The starting design is a 68-residue minibinder that rests its third and fourth helices, and the loops on either side of the third, against barrier-to-autointegration factor from Littorina saxatilis.

Target sequence: MSQSTSQSTTQKHTAFVGAPMTNQPVTAIPGIGKVLGNRLNENGYPDAPAVYGQYLKDGKDPVTFKADMKADCGANSKQQSDCHGAMKEWGDQHFH

Starting binder sequence: DELEKELLKILRKHYPKTSDKEIRKVIKKFIKKAKKKGWSPKKAIDIVKLFHKNFPPSDFEFFKLFVQ

Backbone model:
């Protein structure tokens, strides 16, 4: 079974959900690169904790949170799903 | 009772400008949530500490959202 491409993409996800979120930049979030991260910084998200805060404000609802990421940084459908999955799994793993 | 005392002690430190009355309201909601999740008192305390380690406690309204 190959681990190459899936595991490479999954490495960012695994690293994010397995680590403390404190002081992590928005670019540590799966789906969020430099361009989207700069837009998030400009729109009131200085770091990954701020994005998780929006996830909580959205009631952890995937539709609402994805719409906010689209509105606040221009995330496409895949980037929205990656970002949402990271928020959900981080919370599930650390607050279970 | 002991869980409520410990949580009040922790939350007073993080939210010194929030009244004890408001902190206790949120504590009661958190304890109800913790019981529904099957958390021991130690686990409940650890979750609150973990939240504040990851999300700086300058905003009591944010903690209230976490508890909901």
């Amino acid at each position: 079974m190959s681990q190459s491409t899936s595991q490479s993409t999954t490495q960012k996800h695994t690293a994010f959900v397995g680590a403390p979120m404190t002081n992590q930049p928005v670019t540590a979030i799966p789906g969020i690169g430099k361009v989207l991260g700069n837009r998030l910084n400009e729109n009131g998200y200085p770091d990954a904790p701020a994005v998780y805060g929006q996830y909580l404000k959205d009631g952890k609802d995937p539709v609402t949170f994805k719409a906010d990421m689209k509105a606040d940084c221009g995330a496409n459908s895949k980037q929205q799903s990656d970002c949402h999955g990271a928020m959900k799994e981080w919370g599930d793993q650390h607050f279970h | 009772d002991e869980l409520e005392k410990e949580l009040l002690k922790i939350l007073r430190k993080h939210y010194p400008k929030t009244s004890d009355k408001e902190i206790r309201k949120v504590i009661k909601k958190f304890i109800k949530k913790a019981k529904k999740k099957g958390w021991s008192p130690k686990k409940a305390i650890d979750i609150v500490k973990l939240f504040h380690k990851n999300f700086p406690p300058s905003d009591f309204e944010f903690f209230k959202l976490f508890v909901q």

All structures and effects on binding described here are computed, so they are plausible estimates rather than measurements.

The binder's F55, in the loop after helix 3, nestles among the target's M21, P49, Y52, W90 and F95. Beside it, binder N54 hydrogen-bonds to the backbone of the target loop at M21 and T22. Earlier in the binder chain, I47 and L50 lie against target F95, while W39 and K43 meet H96, the last residue of the target sequence. Helix 4 brings binder F62, L65 and F66 to the target helix that carries G53, L56 and K57. Each mutant is built on the running best and compared with it, beginning with this design.

The first mutant, I47V, removes a methylene group from a helix 3 residue that lies against target F95. The substitution is predicted to destabilize the complex. Valine still reaches F95, but probably fills the space beside the ring less completely.

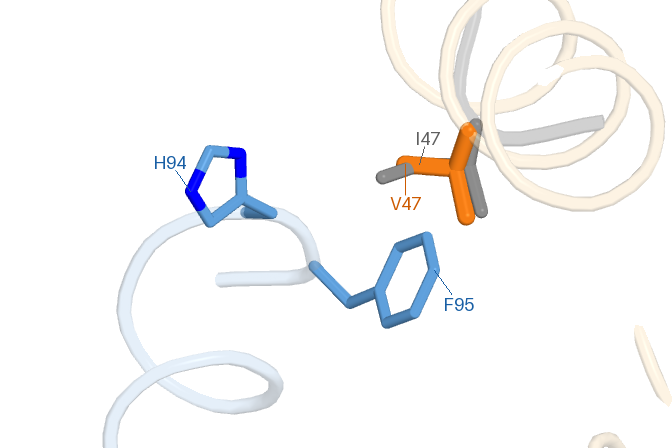
I47V near target H94 and F95, with the old side chain in gray, the new one in orange and target residues in blue. Throughout, dashed lines are the polar contacts of just the one model drawn; the text goes by what most predictions agree on, which may be fewer bonds.

K53E reverses the charge of a helix 3 residue that only grazes target T22. The predicted stability of the complex is essentially unchanged, and the substitution is not carried forward. Glutamate makes the same glancing contact, which suggests that the target has little preference for either charge here.

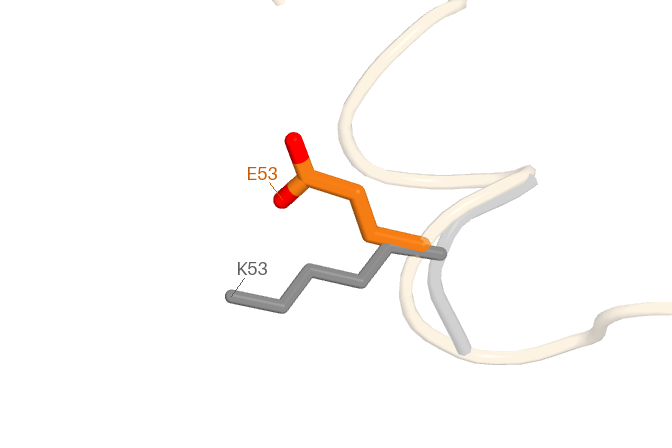
K53E, with no target residue near enough to be drawn.

In helix 4, binder F66 rests against target L56 and F95, and F66Y adds a hydroxyl to its ring. The complex is predicted to be destabilized. Tyrosine keeps F95 but loses L56, and binder N54 gives up its hydrogen bond to the backbone of target T22. A polar tip may be awkward to fit between hydrophobic neighbors, shifting the binder enough to be felt some distance away.

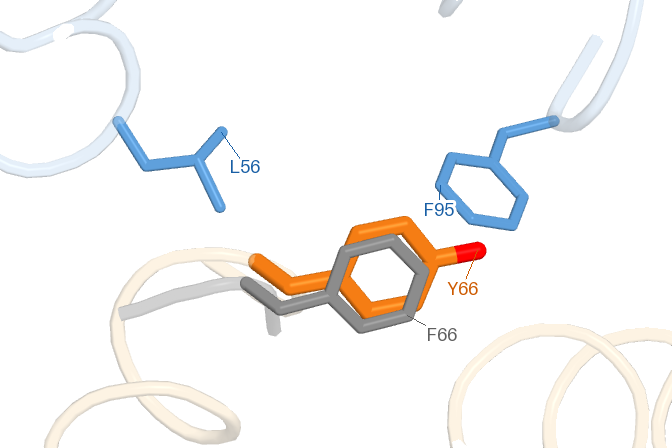
F66Y beside target L56 and F95.

N54F puts an aromatic ring in place of the binder amide that bonds to the backbone of target M21 and T22 and leans on W90. A large destabilization is predicted, and the binder can no longer be placed on the target with confidence. Phenylalanine cannot make the amide's hydrogen bonds and is probably too bulky for the space along the target loop.

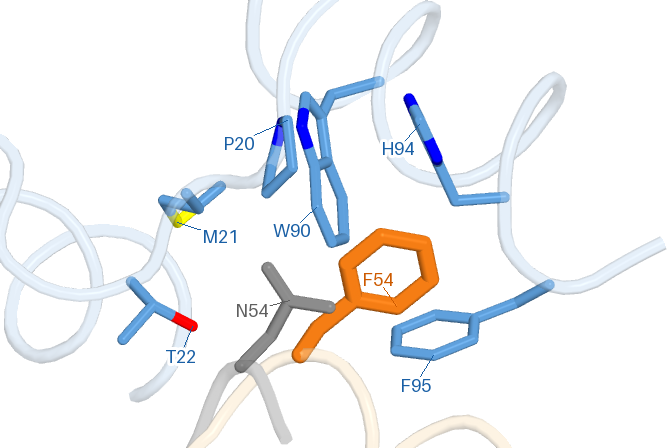
N54F among target residues including M21, T22 and W90.

N54I replaces the same hydrogen-bonding asparagine with a hydrophobic residue closer to it in size. This too is predicted to destabilize the complex greatly, with no reliable binding arrangement emerging. Bulk alone therefore seems an insufficient explanation. Covering backbone polar groups without offering them a partner is costly, and both hydrophobic replacements would be likely to do that.

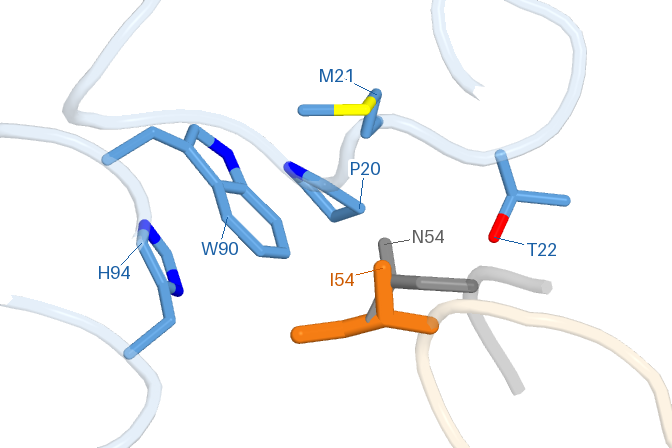
N54I near target M21, T22 and W90.

Binder K43 reaches from helix 3 to form a hydrogen bond with the backbone of target H96. K43N substitutes a shorter, neutral side chain and is predicted to destabilize the complex. Asparagine makes no lasting contact with the target. Although it can donate hydrogen bonds, it probably lacks the reach of lysine, and the loss of positive charge may also matter near the end of the target chain.

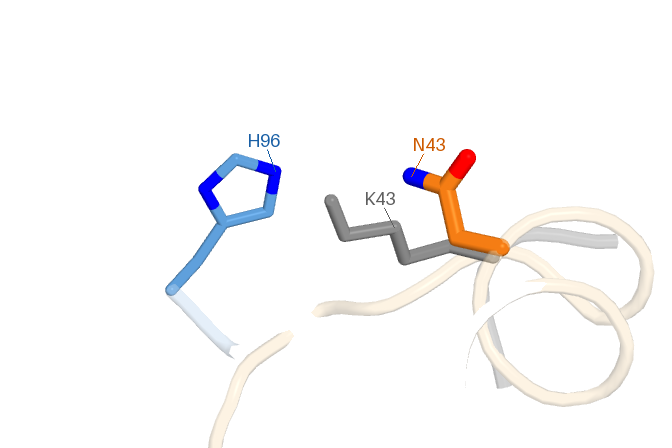
K43N beside target H96.

F51Y adds a hydroxyl to a helix 3 ring that just brushes target F95. The prediction is a less stable complex. Tyrosine actually makes fuller contact with F95, while binder F62 trades target L56 for K57. These changes do not clearly explain the outcome, but they show that a closer local contact need not improve the interface as a whole.

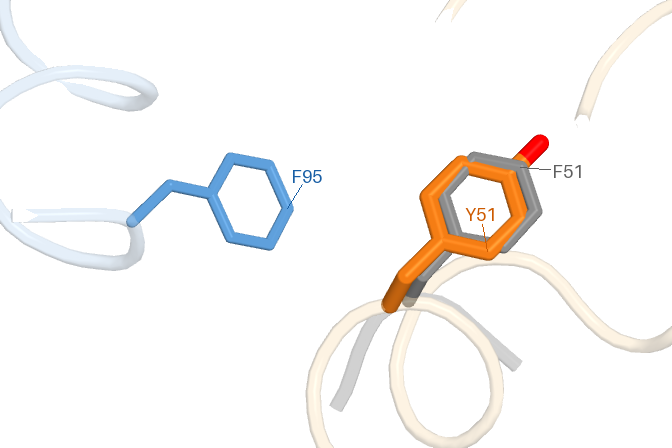
F51Y next to target F95.

The loop residue W39 of the binder lies against target H96 and hydrogen-bonds to its backbone. W39F exchanges the indole for a smaller benzene ring. The mutant is predicted to destabilize the complex severely, leaving the binder's position uncertain. Phenylalanine has no counterpart to the indole NH, so the loss of a donor is one possible cause.

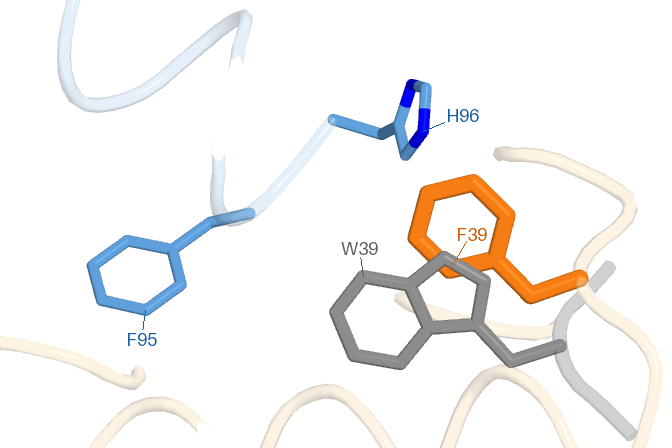
W39F near target F95 and H96.

F55Y adds a hydroxyl to the binder ring enclosed by target M21, P49, Y52, W90 and F95. A strong destabilization is predicted, and no trustworthy docked structure results. The pocket is largely nonpolar and seems to fit phenylalanine closely, so the extra oxygen would probably find neither room nor a good hydrogen-bond partner.

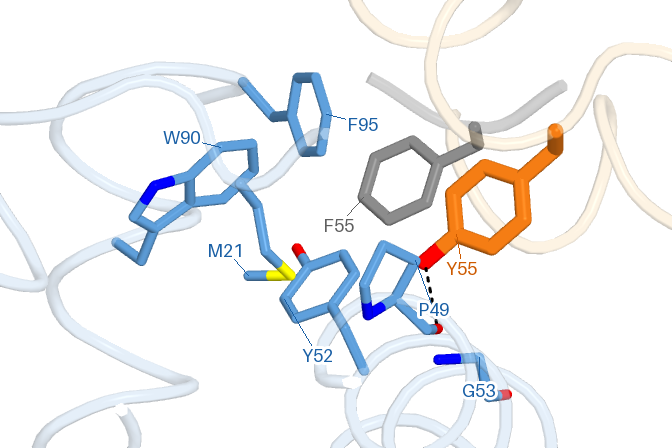
F55Y in the pocket around target M21, P49, Y52, W90 and F95.

F66I puts a branched aliphatic side chain in place of the binder ring that spans target L56 and F95. It is predicted to destabilize the complex greatly, to the point that the binding geometry is unresolved. Hydrophobicity alone does not seem to suffice here. Together with the milder loss for tyrosine, this points to a need for the length and flat face of a ring.

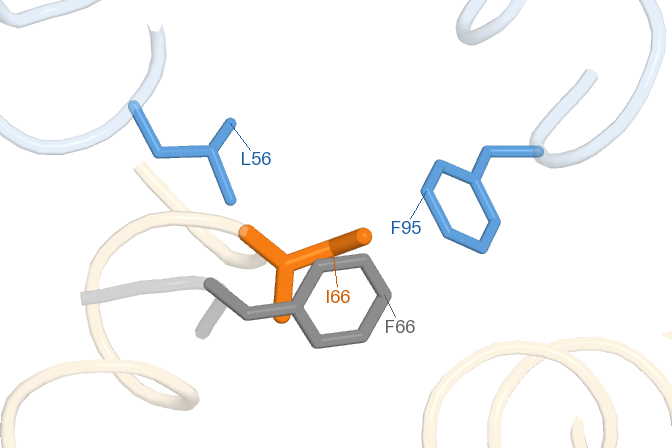
F66I between target L56 and F95.

W39L returns to the binder tryptophan that both touches and hydrogen-bonds to target H96. Leucine is predicted to destabilize the complex, though less than phenylalanine does. It stays against H96 but makes no hydrogen bond, consistent with a donor being useful here. The contacts do not reveal why leucine is the better tolerated of the two.

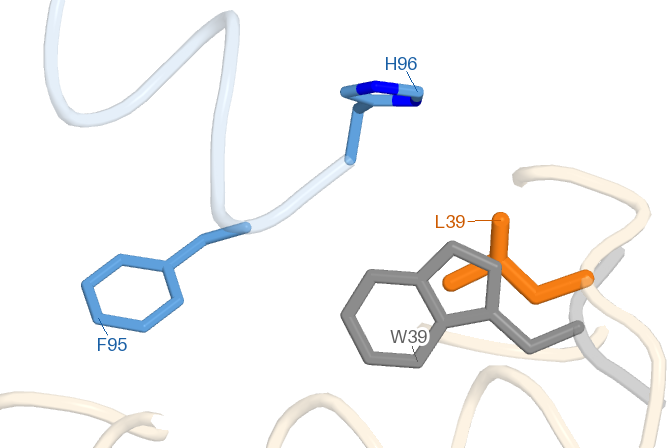
W39L near target F95 and H96.

Binder L50 covers target H94 and F95 from helix 3, and L50A trims it to a methyl group. The computed result is a destabilized complex. Alanine retains contact with F95 but not H94, and binder N54, one helical turn away, loses its bond to the backbone of target T22. Leucine probably both buries target surface and helps seat the helix so that the asparagine lines up.

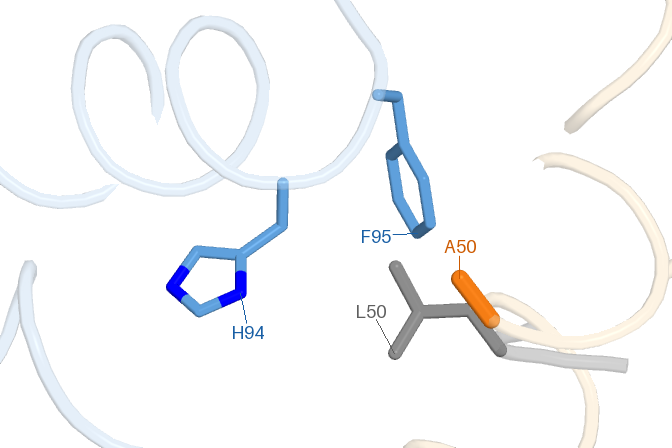
L50A facing target H94 and F95.

F55W enlarges the binder ring that sits among target M21, P49, Y52, W90 and F95. The complex is predicted to be greatly destabilized, and the binder finds no dependable position. Both tyrosine and tryptophan add size and a polar group, and the pocket appears unable to accommodate either residue.

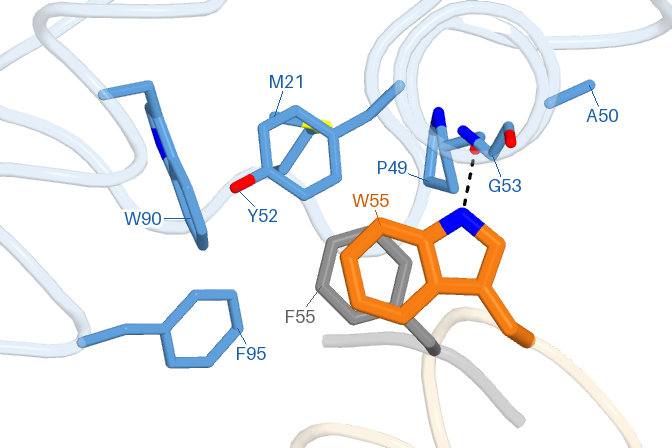
F55W surrounded by target residues including M21, P49, Y52, W90 and F95.

In helix 4, binder F62 lies over target G53 and L56. F62I replaces its ring with a more compact branched chain. This substitution is predicted to stabilize the complex, and the mutant becomes the running best. Isoleucine leaves G53 and L56 and instead rests against target K57, presumably along the hydrocarbon part of the lysine. A smaller residue may let the two helices settle together more comfortably, although the contacts alone do not establish this. The exchange that is so costly at binder position 66 is thus favorable one turn away.

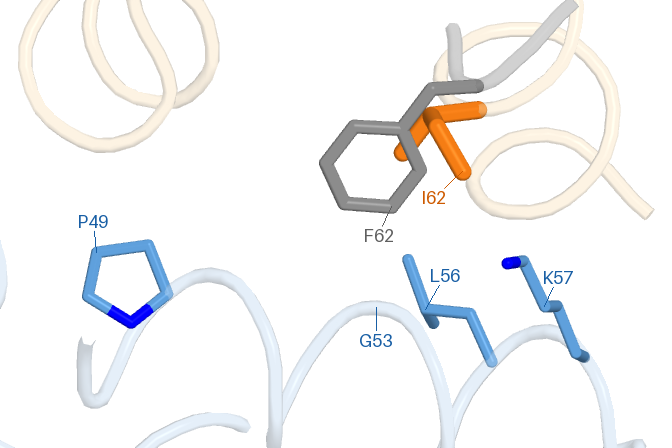
F62I near target P49, G53, L56 and K57.

With I62 in place, binder N54 bonds to the backbone of target M21 and leans on W90. N54D keeps its shape but turns the amide into a carboxylate. The predicted destabilization is large, and no convincing model of the complex is obtained. Aspartate cannot donate a hydrogen bond to a backbone carbonyl, and its charge would be costly to bury. All three replacements at this position lack the amide NH2, which is probably what the target loop requires.

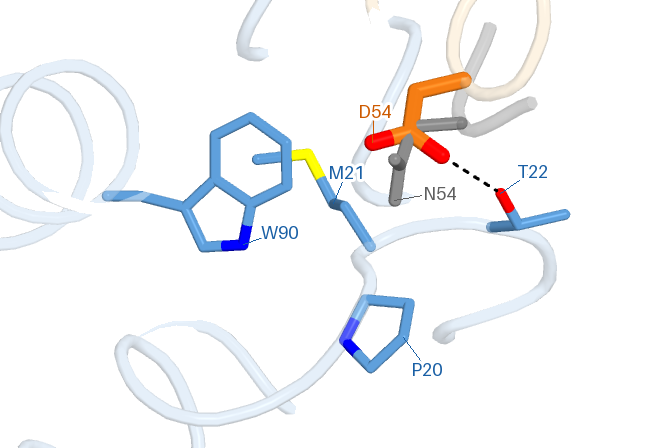
N54D beside target P20, M21, T22 and W90.

In the running best, binder W39 still lies against target H96, though without its earlier hydrogen bond. W39R introduces a long, positively charged side chain. The complex is predicted to be about as stable as before, so tryptophan is retained. Arginine bonds to the backbone of target F95, while binder K43 loses its bond to H96, and the two changes may roughly cancel. Unlike phenylalanine and leucine, arginine is a donor, but it is tested in a different background, and the tryptophan it matches now contributes only packing.

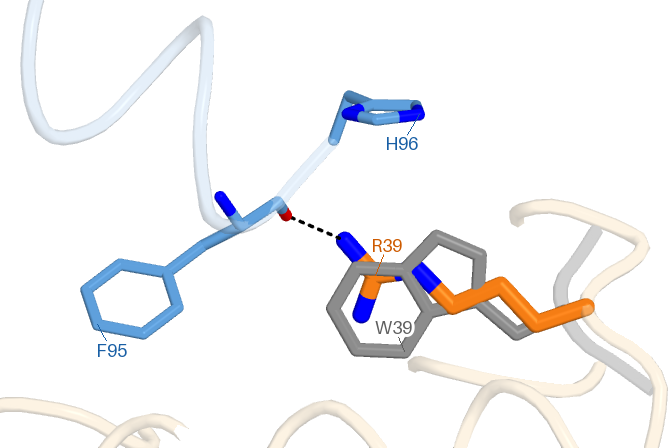
W39R near target F95 and H96.

P57K alters the second of two consecutive prolines in the binder loop after F55, a residue with no persistent target contact. The substitution is predicted to stabilize the complex greatly, and this mutant, carrying F62I as well, becomes the running best. The new lysine has no persistent target contact either, so direct interactions do not explain the gain. One possibility is that removing the proline's constraint on the backbone lets the loop position binder F55 and helix 4 more favorably.

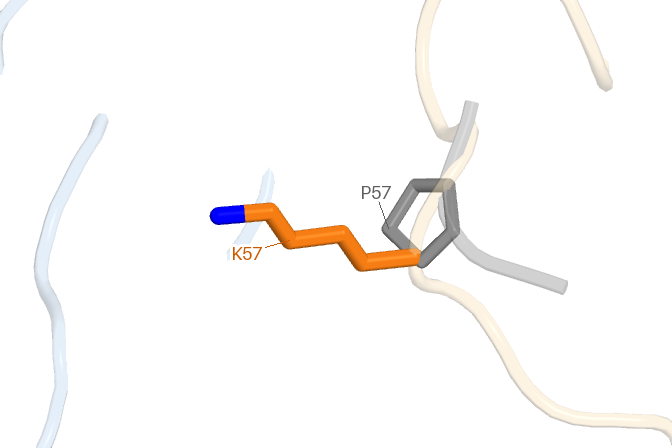
P57K, with no target residue within drawing range.

Binder K43 hydrogen-bonds to the backbone of target H96 in this new background too, and K43V replaces it with a short, nonpolar residue. A large destabilization of the complex is predicted. Valine has no stable contact with the target. Binder K37 takes up a bond to the H96 backbone, but this does not make up the loss. As with asparagine, the missing reach and charge are likely causes, and valine's low helix propensity may add to them.

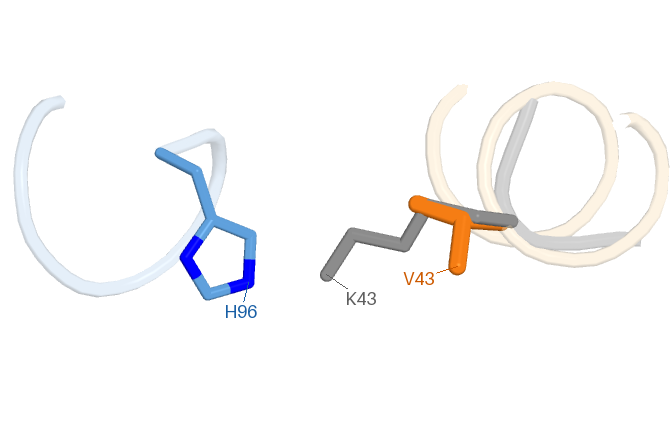
K43V beside target H96.

F66I is now made in the binder carrying P57K and F62I, where the F66 ring rests on target F95 alone. Again it is predicted to destabilize the complex greatly. This time isoleucine can be seen touching target L56, but the F95 contact is gone. The similar outcome in two backgrounds suggests that ring-to-ring packing with F95 is an important part of what this position provides.

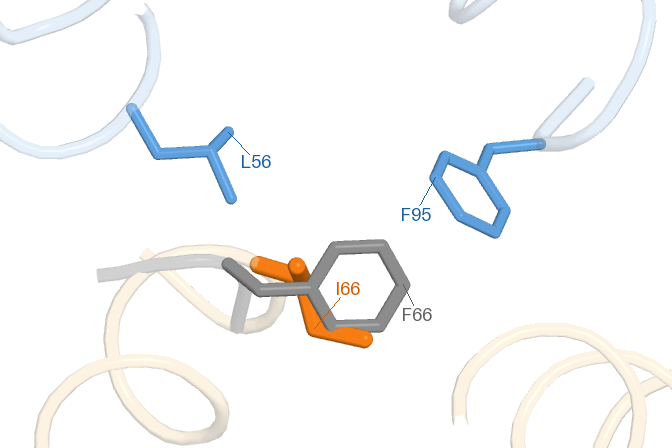
F66I in the P57K+F62I background, near target L56 and F95.

The best design overall is P57K+F62I, whose complex is predicted to be far more stable than that of the starting design.

Final binder sequence: DELEKELLKILRKHYPKTSDKEIRKVIKKFIKKAKKKGWSPKKAIDIVKLFHKNFPKSDFEIFKLFVQ

Its interface is modelled with confidence. Binder F55 occupies the same pocket, and N54 bonds to the backbone of target M21 and T22, with a further hydrogen bond to T22. A backbone hydrogen bond also links binder K53 to target T22. Binder I47, L50, F51 and F66 surround target F95, while I62 meets target K57 and L65 covers both L56 and K57.

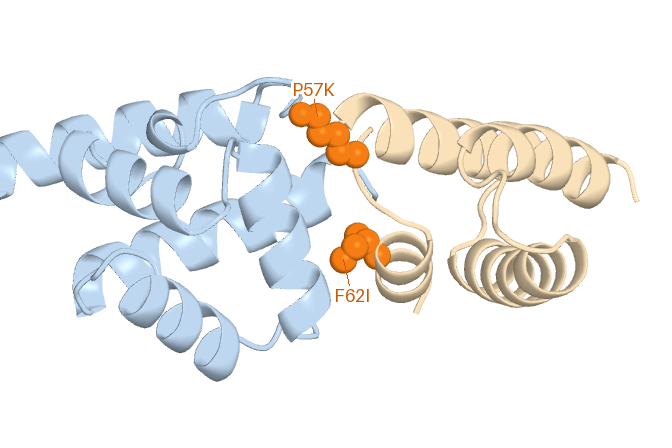
The final complex, with the target in pale blue, the binder in pale orange and the substituted side chains K57 and I62 as orange spheres.

For this target, the predictions favor a binder anchored by phenylalanine at position 55, in the pocket of target M21, P49, Y52, W90 and F95, and by asparagine at 54 against the target's M21–T22 backbone. Larger or more polar rings at 55 are best avoided, as are hydrophobic or acidic residues at 54. Around target F95, they favor full-sized hydrophobic side chains at binder positions 47 and 50, and phenylalanine at 51 and 66, with no added hydroxyl at either and no isoleucine at 66. Near target H96, they favor a long, charged donor such as lysine at binder position 43, and tryptophan or arginine over phenylalanine or leucine at 39. Binder position 53 accepts either charge. Isoleucine is preferred to phenylalanine at binder position 62, and lysine to proline at 57, where the largest predicted gain arises without any steady contact with the target.